# An antibody Fv at the conserved serine of a phosphopantetheine-binding protein

The most distinctive residue of this site was a serine, set between an aspartate and a methionine at the start of a helix. In carrier proteins of this kind, that serine normally bears the phosphopantetheine arm.

The target, a phosphopantetheine-binding protein, had this sequence: MDETMQVIHRYIMSRDDDLKEEVGLDDDLFASGILDSMGLLGLVSHLEDVYQTNIDLSEIDIDKISTIRKISLELVPTTSAE

The binder was an antibody Fv, which started as: VH: QVQLQESGPGLVAPSQSLSITCTVSGFSLTSYAVNWVRQPPGKGLEWLGMIIPNGKTGYNSALKSRLSISKDNSKSQVFLKMNSLHTDDTARYYCARETRRGLDYWGQGTTLTVSS VL: DIVLTQSPASLSASVGETVTITCRASGNIYNGLAWYQQKQGKSPQLLVYYASNLEDGVPSRFSGSGSGTQYSLKINSLQPDDFGSYYCQHNALLPLTFGGGTKLEIK

Modelled complex:
Amino acid sequence: MDETMQVIHRYIMSRDDDLKEEVGLDDDLFASGILDSMGLLGLVSHLEDVYQTNIDLSEIDIDKISTIRKISLELVPTTSAE
Amino acid sequence: QVQLQESGPGLVAPSQSLSITCTVSGFSLTSYAVNWVRQPPGKGLEWLGMIIPNGKTGYNSALKSRLSISKDNSKSQVFLKMNSLHTDDTARYYCARETRRGLDYWGQGTTLTVSS
Amino acid sequence: DIVLTQSPASLSASVGETVTITCRASGNIYNGLAWYQQKQGKSPQLLVYYASNLEDGVPSRFSGSGSGTQYSLKINSLQPDDFGSYYCQHNALLPLTFGGGTKLEIK
């Protein structure tokens, strides 16, 4: 699990005290009800702050952001330096 | 007891700006998102935008350039601003509390008429 | 944006009948669908959340079902208090959108 996936995973686990099982990197976040529009906005806001970037969700396909691994690849820059 | 109440100007001229305040009680704006929804006379519901507890906002794609949502947590108030009003913006404007379940509490709404 | 298409746009029914209203999404919304009832001159009220769960205080004659892109609201044994407008709404992605509404009138 790379650093970006760890940031996303930590955020998801910290937001919902009702999560009884650790969320896997390839678990579907929307089908499980872990993410919805409000949760996605919060996660994107967090990633923008951590990586000092702007993340555009317009025209994004939900299937491309349905797991922690996909979010890391699709929404987060590949370099940790500005 | 959870309550939301909208207050606004009632009547405005085209090209002016709208400012509506949603005053909430019975819950904290640091714990719940608030949404804005409007309904033109005789028509359906249209989602305008939301503000989540940390202050981030999301907007209706078609209205995004004219909308701004903000809040004051200490005053328990959420603000909707809309610029460049048209007569088509005539509607009843609601604020509503959002949970993972949906919009569980709504204000009574306030009517905005945009007319020359 | 996800477009929600409700059918029918209007419906006439008698007290005691059972009716079904449908909501079709233009893409998968993963059960992130709610149903609202709006009576004439009143604010909307949440009836069903996450496709099939009844909000507290909603009579058991209401039921929601569906998955993926196809969802339904069923009202068994209509009562006079059930007449009004019904809206579906999704919260899976931004922006949130409402269906066009279904007006349920007494026959």
């Amino acid at each position: 699990m790379d650093e970006t996936m760890q940031v996303i995973h930590r955020y998801i686990m910290s937001r919902d005290d009702d999560l009884k099982e650790e969320v896997g990197l390839d678990d579907d976040l929307f089908a499980s009800g872990i993410l919805d529009s409000m949760g996605l906005l919060g996660l994107v806001s967090h990633l923008e702050d951590v990586y000092q970037t702007n993340i555009d969700l317009s025209e994004i396909d939900i299937d491309k952001i349905s797991t922690i691994r996909k979010i890391s690849l699709e929404l987060v820059p590949t370099t940790s330096a500005e | 007891q959870v309550q939301l109440q909208e207050s606004g100007p009632g009547l405005v001229a085209p090209s002016q700006s709208l400012s509506i305040t949603c005053t909430v009680s019975g819950f904290s704006l640091t714990s719940y998102a608030v949404n804005w929804v409007r309904q033109p006379p005789g028509k359906g519901l249209e989602w305008l935008g939301m503000i989540i507890p940390n202050g981030k906002t999301g907007y209706n794609s078609a209205l995004k350039s004219r909308l701004s949502i903000s809040k004051d947590n200490s005053k328990s108030q959420v603000f909707l601003k809309m610029n460049s009003l048209h007569t088509d913006d005539t509607a009843r404007y609601y604020c509503a509390r959002e949970t993972r379940r949906g919009l569980d509490y709504w204000g009574q709404g306030t009517t905005l008429t945009v007319s020359s | 944006d996800i477009v929600l298409t409700q059918s029918p746009a209007s419906l006439s029914a008698s007290v005691g009948e059972t009716v079904t209203i449908t909501c079709r999404a233009s893409g998968n919304i993963y059960n992130g669908l709610a149903w609202y009832q709006q009576k004439q001159g009143k604010s909307p009220q949440l009836l069903v959340y996450y496709a099939s769960n009844l909000e507290d205080g909603v009579p058991s004659r209401f039921s929601g079902s569906g998955s993926g892109t196809q969802y339904s609201l069923k009202i068994n044994s209509l009562q006079p208090d059930d007449f009004g407008s019904y809206y579906c709404q999704h919260n899976a992605l931004l922006p949130l959108t409402f269906g066009g509404g279904t007006k349920l009138e007494i026959k």

All structures here were modelled, and every verdict came from predicted interface scores, with no affinity measured. HC and LC mark the binder's heavy and light chains, each numbered sequentially, and residues without a prefix belong to the target. Each variant was made from, and compared with, the best design up to that point, called the parent sequence.

In the starting model the serine, Ser37, hydrogen-bonded to the backbone of LC Asn91. The heavy chain covered Met38 and Leu41 on the same helix, and HC Arg100 reached out to Asp16. On the other side, LC Tyr30 lay over Phe30, Ala31 and Ile62.

## The helix face and the stretch leading into it

The first variant combined HC G58F with LC A92Y, and computed binding went down sharply. HC Gly58 in CDR-H2 had only grazed Leu41, while LC Ala92 in CDR-L3 had lightly touched Phe30, Asp36 and Ser37. With both replaced, the Fv could not be placed on the target with confidence. An aromatic ring may have been too large for either spot, but this pair could not show which.

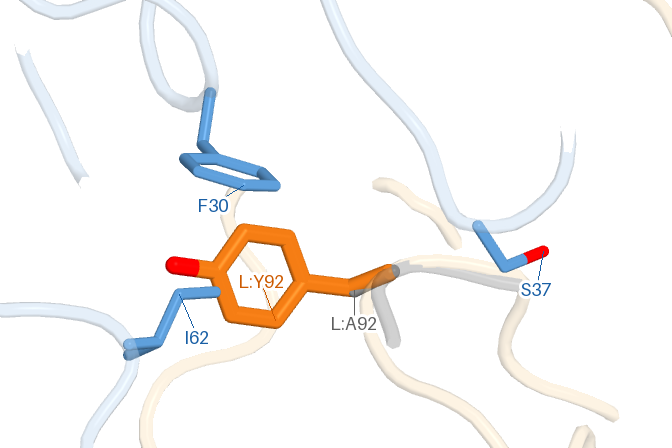
LC A92Y near Phe30, Ser37 and Ile62, with the variant laid onto the earlier design's pose; in the close-ups the old side chain is gray, the new one orange and target residues blue. In every panel, a dashed line is a polar contact in that particular model; the text goes by what most predictions agree on, which may be fewer bonds.

LC Y50H, in CDR-L2, was superior by the score. The tyrosine had rested against Gly33, whereas the histidine hydrogen-bonded to the backbone of Ala31. A smaller ring with polar nitrogens plausibly suited this exposed main chain. Elsewhere, HC Met50 gained contact with Met38 and HC Glu98 came near the like-charged Asp36, so a small resettling of the interface may also have mattered. LC His50 passed into the parent sequence.

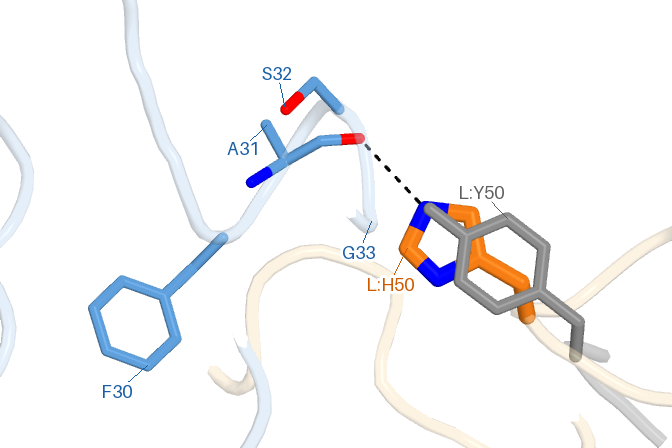
LC Y50H beside Phe30, Ala31, Ser32 and Gly33.

With HC R100K in CDR-H3, computed binding stayed about level. The arginine had formed a salt bridge with Asp16 while sitting close to the positive Arg15. Lysine kept the bridge, lost the close approach to Arg15 and hydrogen-bonded to the backbone of Ile34. Either long cation seemed to serve, and the parent sequence retained arginine.

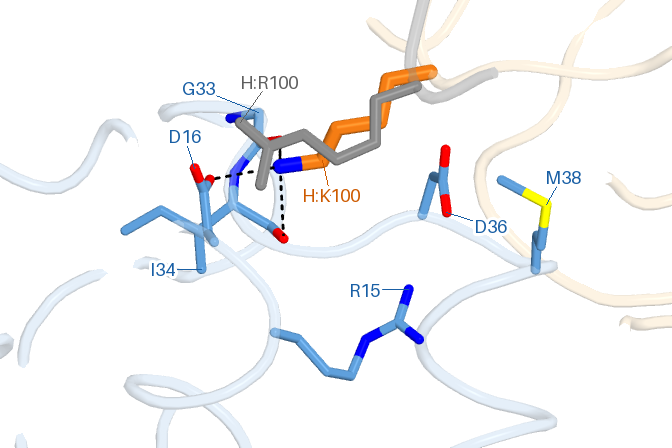
HC R100K with Arg15, Asp16, Gly33, Ile34, Asp36 and Met38.

## CDR-L3 between Ser37 and Ile62

Pairing the reversion LC H50Y with LC A92Y gave a variant that was far inferior by the score. It removed the histidine that had bonded to Ala31 and the alanine that had brushed Phe30, Asp36, Ser37 and Ile62, and it yielded no reliable model of the complex. LC Tyr50 had been compatible with a docked complex at the start, so suspicion fell on LC Tyr92.

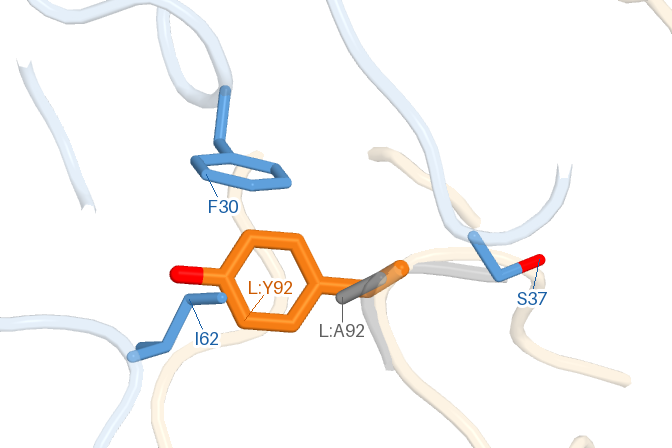
LC A92Y, from the paired variant, among Phe30, Ser37 and Ile62.

LC A92Y alone also sent computed binding steeply down. The alanine's light contacts again gave way to an uncertain placement, which showed that this substitution was sufficient to do the damage. I read the position as a tight spot: a methyl group already within reach of target residues on several sides probably had no room to grow into a phenol ring. HC G58F remained unjudged in its own right.

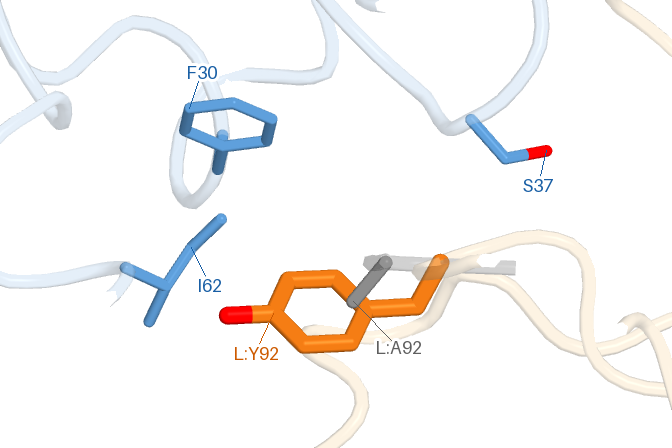
LC A92Y as a single substitution, with Phe30, Ser37 and Ile62.

One residue along, LC L93Y was inferior by the score. Leucine and tyrosine both lay against Ile62, so the ring found no new partner. LC Ala92 gained a backbone hydrogen bond with Ser37 and HC Glu98 moved away from Asp36, but LC His50 lost its bond to Ala31. The larger side chain may have shifted the light chain, although this mixture of changes did not clearly explain the decline. The leucine stayed.

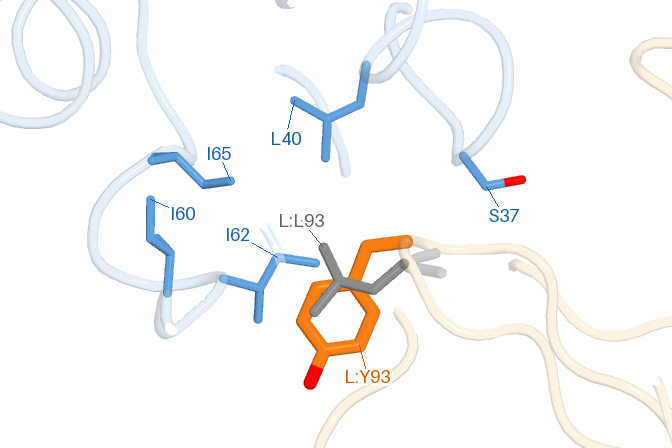
LC L93Y with Ser37, Leu40, Ile60, Ile62 and Ile65.

## Asp16 and the Met38–Leu41 patch

Computed binding fell a long way with HC R100F. Phenylalanine could not replace the arginine's salt bridge to Asp16, and the model no longer settled on a trustworthy arrangement. Any relief from repulsion by Arg15 evidently did not compensate. Taken with the tolerated lysine, this suggested that the position needed positive charge on a flexible side chain.

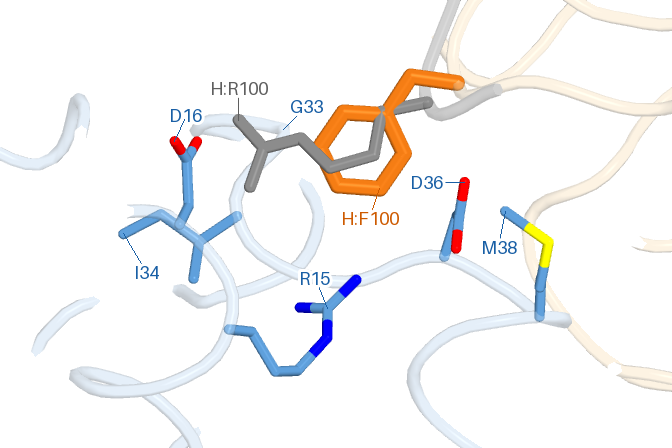
HC R100F with Arg15, Asp16, Gly33, Ile34, Asp36 and Met38.

The variant carrying HC E98D and LC L94D came out inferior by the score. HC Glu98 had leaned on Met38, near Asp36, and the shorter aspartate escaped that like charge but scarcely reached the methionine. LC Leu94 had covered Ser37 and Leu41, whereas its replacement only skimmed Ser37. New contacts from HC Met50 to Ser37 and from HC Ile52 to Met38 did not rescue the result. Both substitutions probably withdrew useful carbon from a hydrophobic face, though their shares could not be separated, and neither was kept.

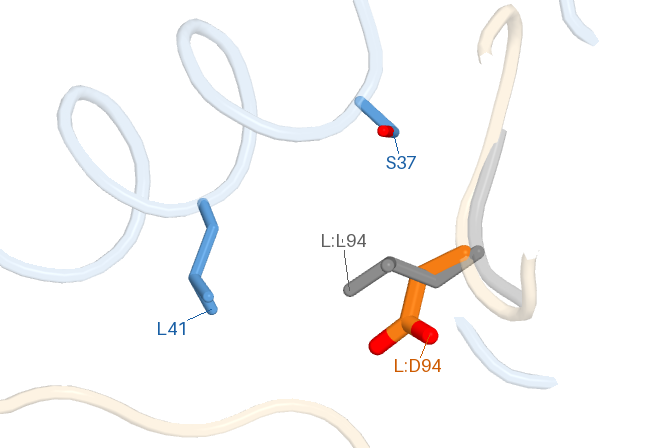
LC L94D next to Ser37 and Leu41.

## Phe30 and its acidic neighbours

Computed binding went up when HC T57D and LC Y30R were introduced together. At HC position 57, threonine and aspartate alike made only marginal contact with Leu41. In CDR-L1, the tyrosine had lain across Phe30, Ala31 and Ile62 and hydrogen-bonded to Asp63. Arginine preserved that packing, extended it to Asp28, Asp63 and Ser66, and formed salt bridges with both aspartates.

Arginine suits a hydrophobic patch with an acidic rim, because its aliphatic stem can cover the patch while the guanidinium reaches the carboxylates. That made it the likelier contributor, although this variant did not isolate it. Both substitutions entered the parent sequence.

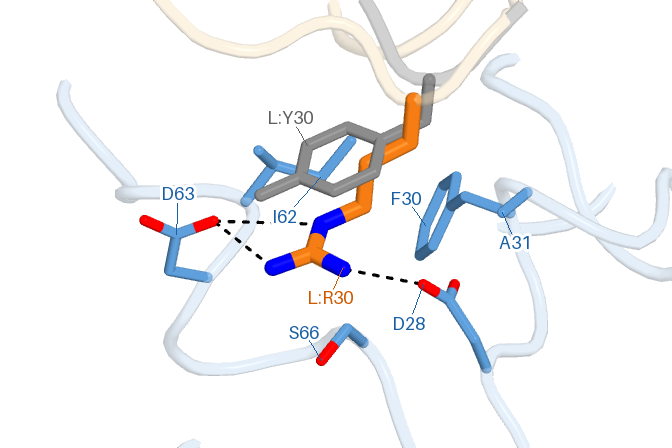
LC Y30R with Asp28, Phe30, Ala31, Ile62, Asp63 and Ser66.

LC G32I with LC N91Y was superior by the score, and both were carried forward. The glycine had made no persistent contact, but isoleucine reached Phe30 and Asp36. Tyrosine kept the hydrogen bonds to Ser37, which came from the binder's main chain and so could survive a change of side chain, and added packing against Asp36. LC Ala92 also gained a backbone bond to Ser37.

In exchange, LC Arg30 lost contact with Ser66, and LC His50 let go of Ala31 entirely. The pair seemed to fill vacant space around Asp36 well enough to outweigh those losses, but the credit could not be divided between them.

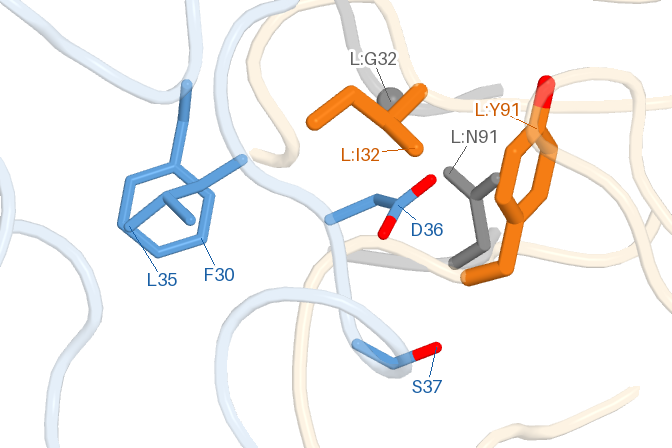
LC N91Y and LC G32I with Phe30, Leu35, Asp36 and Ser37.

## Around Ser37 and along its helix

HC A33L combined with LC Y91W drove computed binding far down. HC Ala33 in CDR-H1 had sat directly against Met38, and LC Tyr91 had both contacted Asp36 and anchored Ser37. No dependable complex emerged once they were enlarged. Crowding at the centre of the interface was a reasonable inference, with either or both responsible.

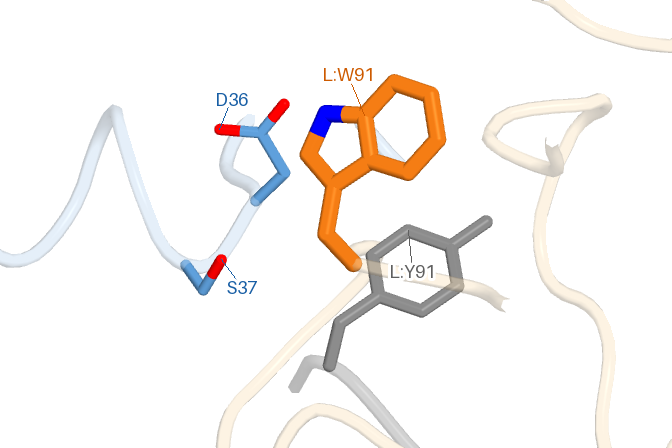
LC Y91W beside Asp36 and Ser37.

The conservative substitution HC T99S was inferior by the score. Threonine had just touched Met38, and serine made similarly faint contact with Met38 and Asp36, while LC Ile32 lost its packing on Asp36. The branched threonine may have helped hold CDR-H3 in shape beside the light chain, but the direct contacts explained little. It was retained.

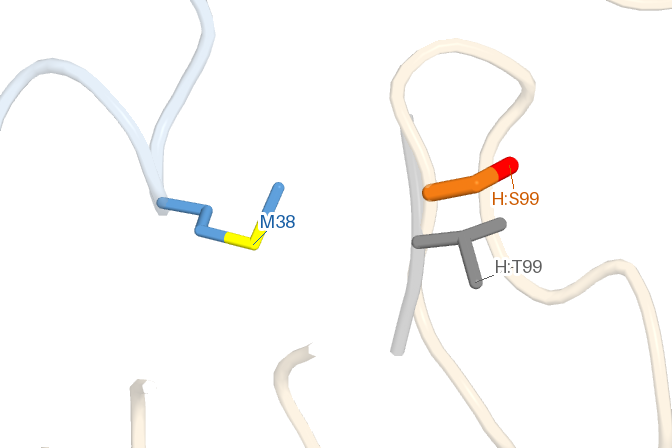
HC T99S near Met38.

For HC N54H together with LC L96Y, computed binding dropped heavily. HC Asn54 had hydrogen-bonded to Ser45 farther along the helix, and LC Leu96 had been in slight contact with Ser37. The variant's docking was too uncertain to give new contacts. Histidine might have spoiled the hydrogen bond, or tyrosine might have crowded the serine, and the pair did not distinguish these possibilities.

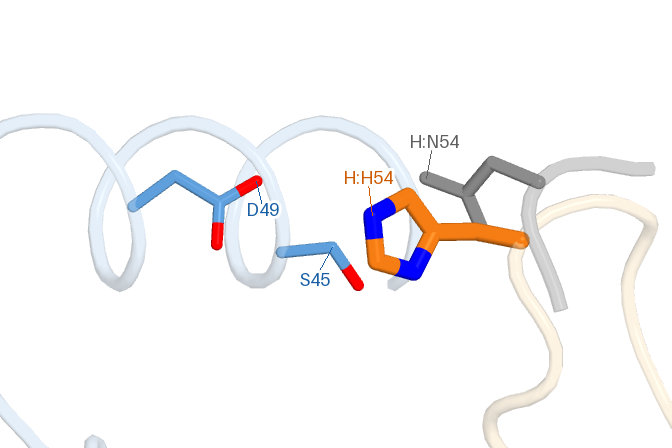
HC N54H with Ser45 and Asp49.

## The CDR-L1 and CDR-H2 edges

A variant with the reversion HC D57T and with LC R30N proved inferior by the score. HC position 57 stayed at the fringe of Leu41. Asparagine at LC position 30 still met Phe30 and Ile62, but lost contact with Ala31 and the salt bridges to Asp28 and Asp63. LC Asn28 picked up Ile62 and a hydrogen bond to Asp63, apparently too little to replace the arginine's reach and charge.

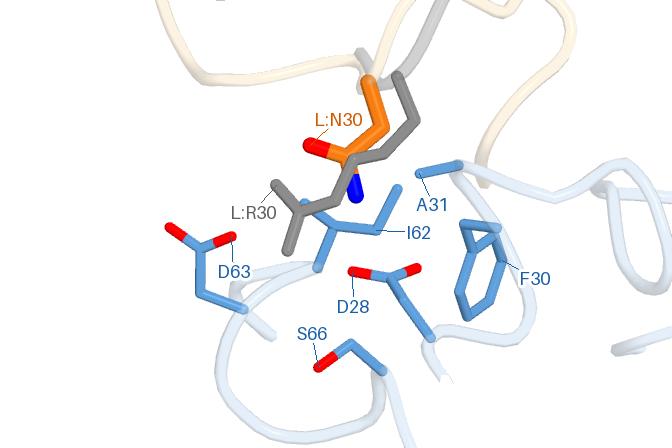
LC R30N with Asp28, Phe30, Ala31, Ile62, Asp63 and Ser66.

HC D57T alone left computed binding essentially unchanged, and the parent sequence kept its aspartate. Neither side chain did more than graze Leu41. This pointed to LC R30N as the cause of the preceding decline, and supported LC Y30R as the source of the earlier gain.

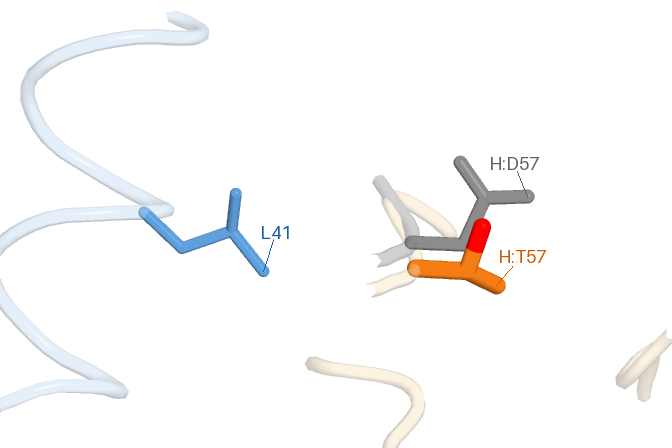
HC D57T beside Leu41.

## What the target wanted

The best design carried HC T57D and LC Y30R, G32I, Y50H and N91Y. It was far superior to the start by the score, with a confidently predicted interface.

Its sequence was: VH: QVQLQESGPGLVAPSQSLSITCTVSGFSLTSYAVNWVRQPPGKGLEWLGMIIPNGKDGYNSALKSRLSISKDNSKSQVFLKMNSLHTDDTARYYCARETRRGLDYWGQGTTLTVSS VL: DIVLTQSPASLSASVGETVTITCRASGNIRNILAWYQQKQGKSPQLLVYHASNLEDGVPSRFSGSGSGTQYSLKINSLQPDDFGSYYCQHYALLPLTFGGGTKLEIK

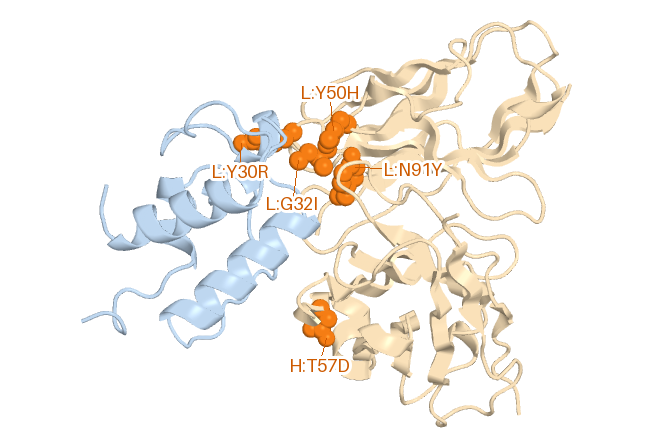
The whole final complex, with the target pale blue, the binder pale orange and side chains that differ from the start as orange spheres.

The predictions favored a close fit around Ser37, held by the backbone of LC positions 91 and 92, with the pairing of LC Ile32 and LC Tyr91 against Asp36. Met38 and Leu41 were covered by HC Ala33, Met50 and Ile52, the stem of HC Glu98, and LC Leu94, while LC Leu93 suited Ile62. Histidine was preferred to tyrosine at LC position 50 when tested, although its bond to Ala31 did not persist.

At the edges, the models favored long cations facing acidic residues: arginine at LC position 30 for Asp28 and Asp63, and arginine or lysine at HC position 100 for Asp16. HC Lys56 also paired with Glu48 in the final model, and HC Asn54 bonded to Ser45. HC position 57 accepted threonine or aspartate.

The predictions argued against tyrosine at LC position 92 or 93, phenylalanine at HC position 100, serine at HC position 99 and a short neutral residue at LC position 30. On the weaker evidence of paired substitutions, they also disfavored further bulk close to Ser37 and Met38, and short acidic side chains over the hydrophobic face of the helix.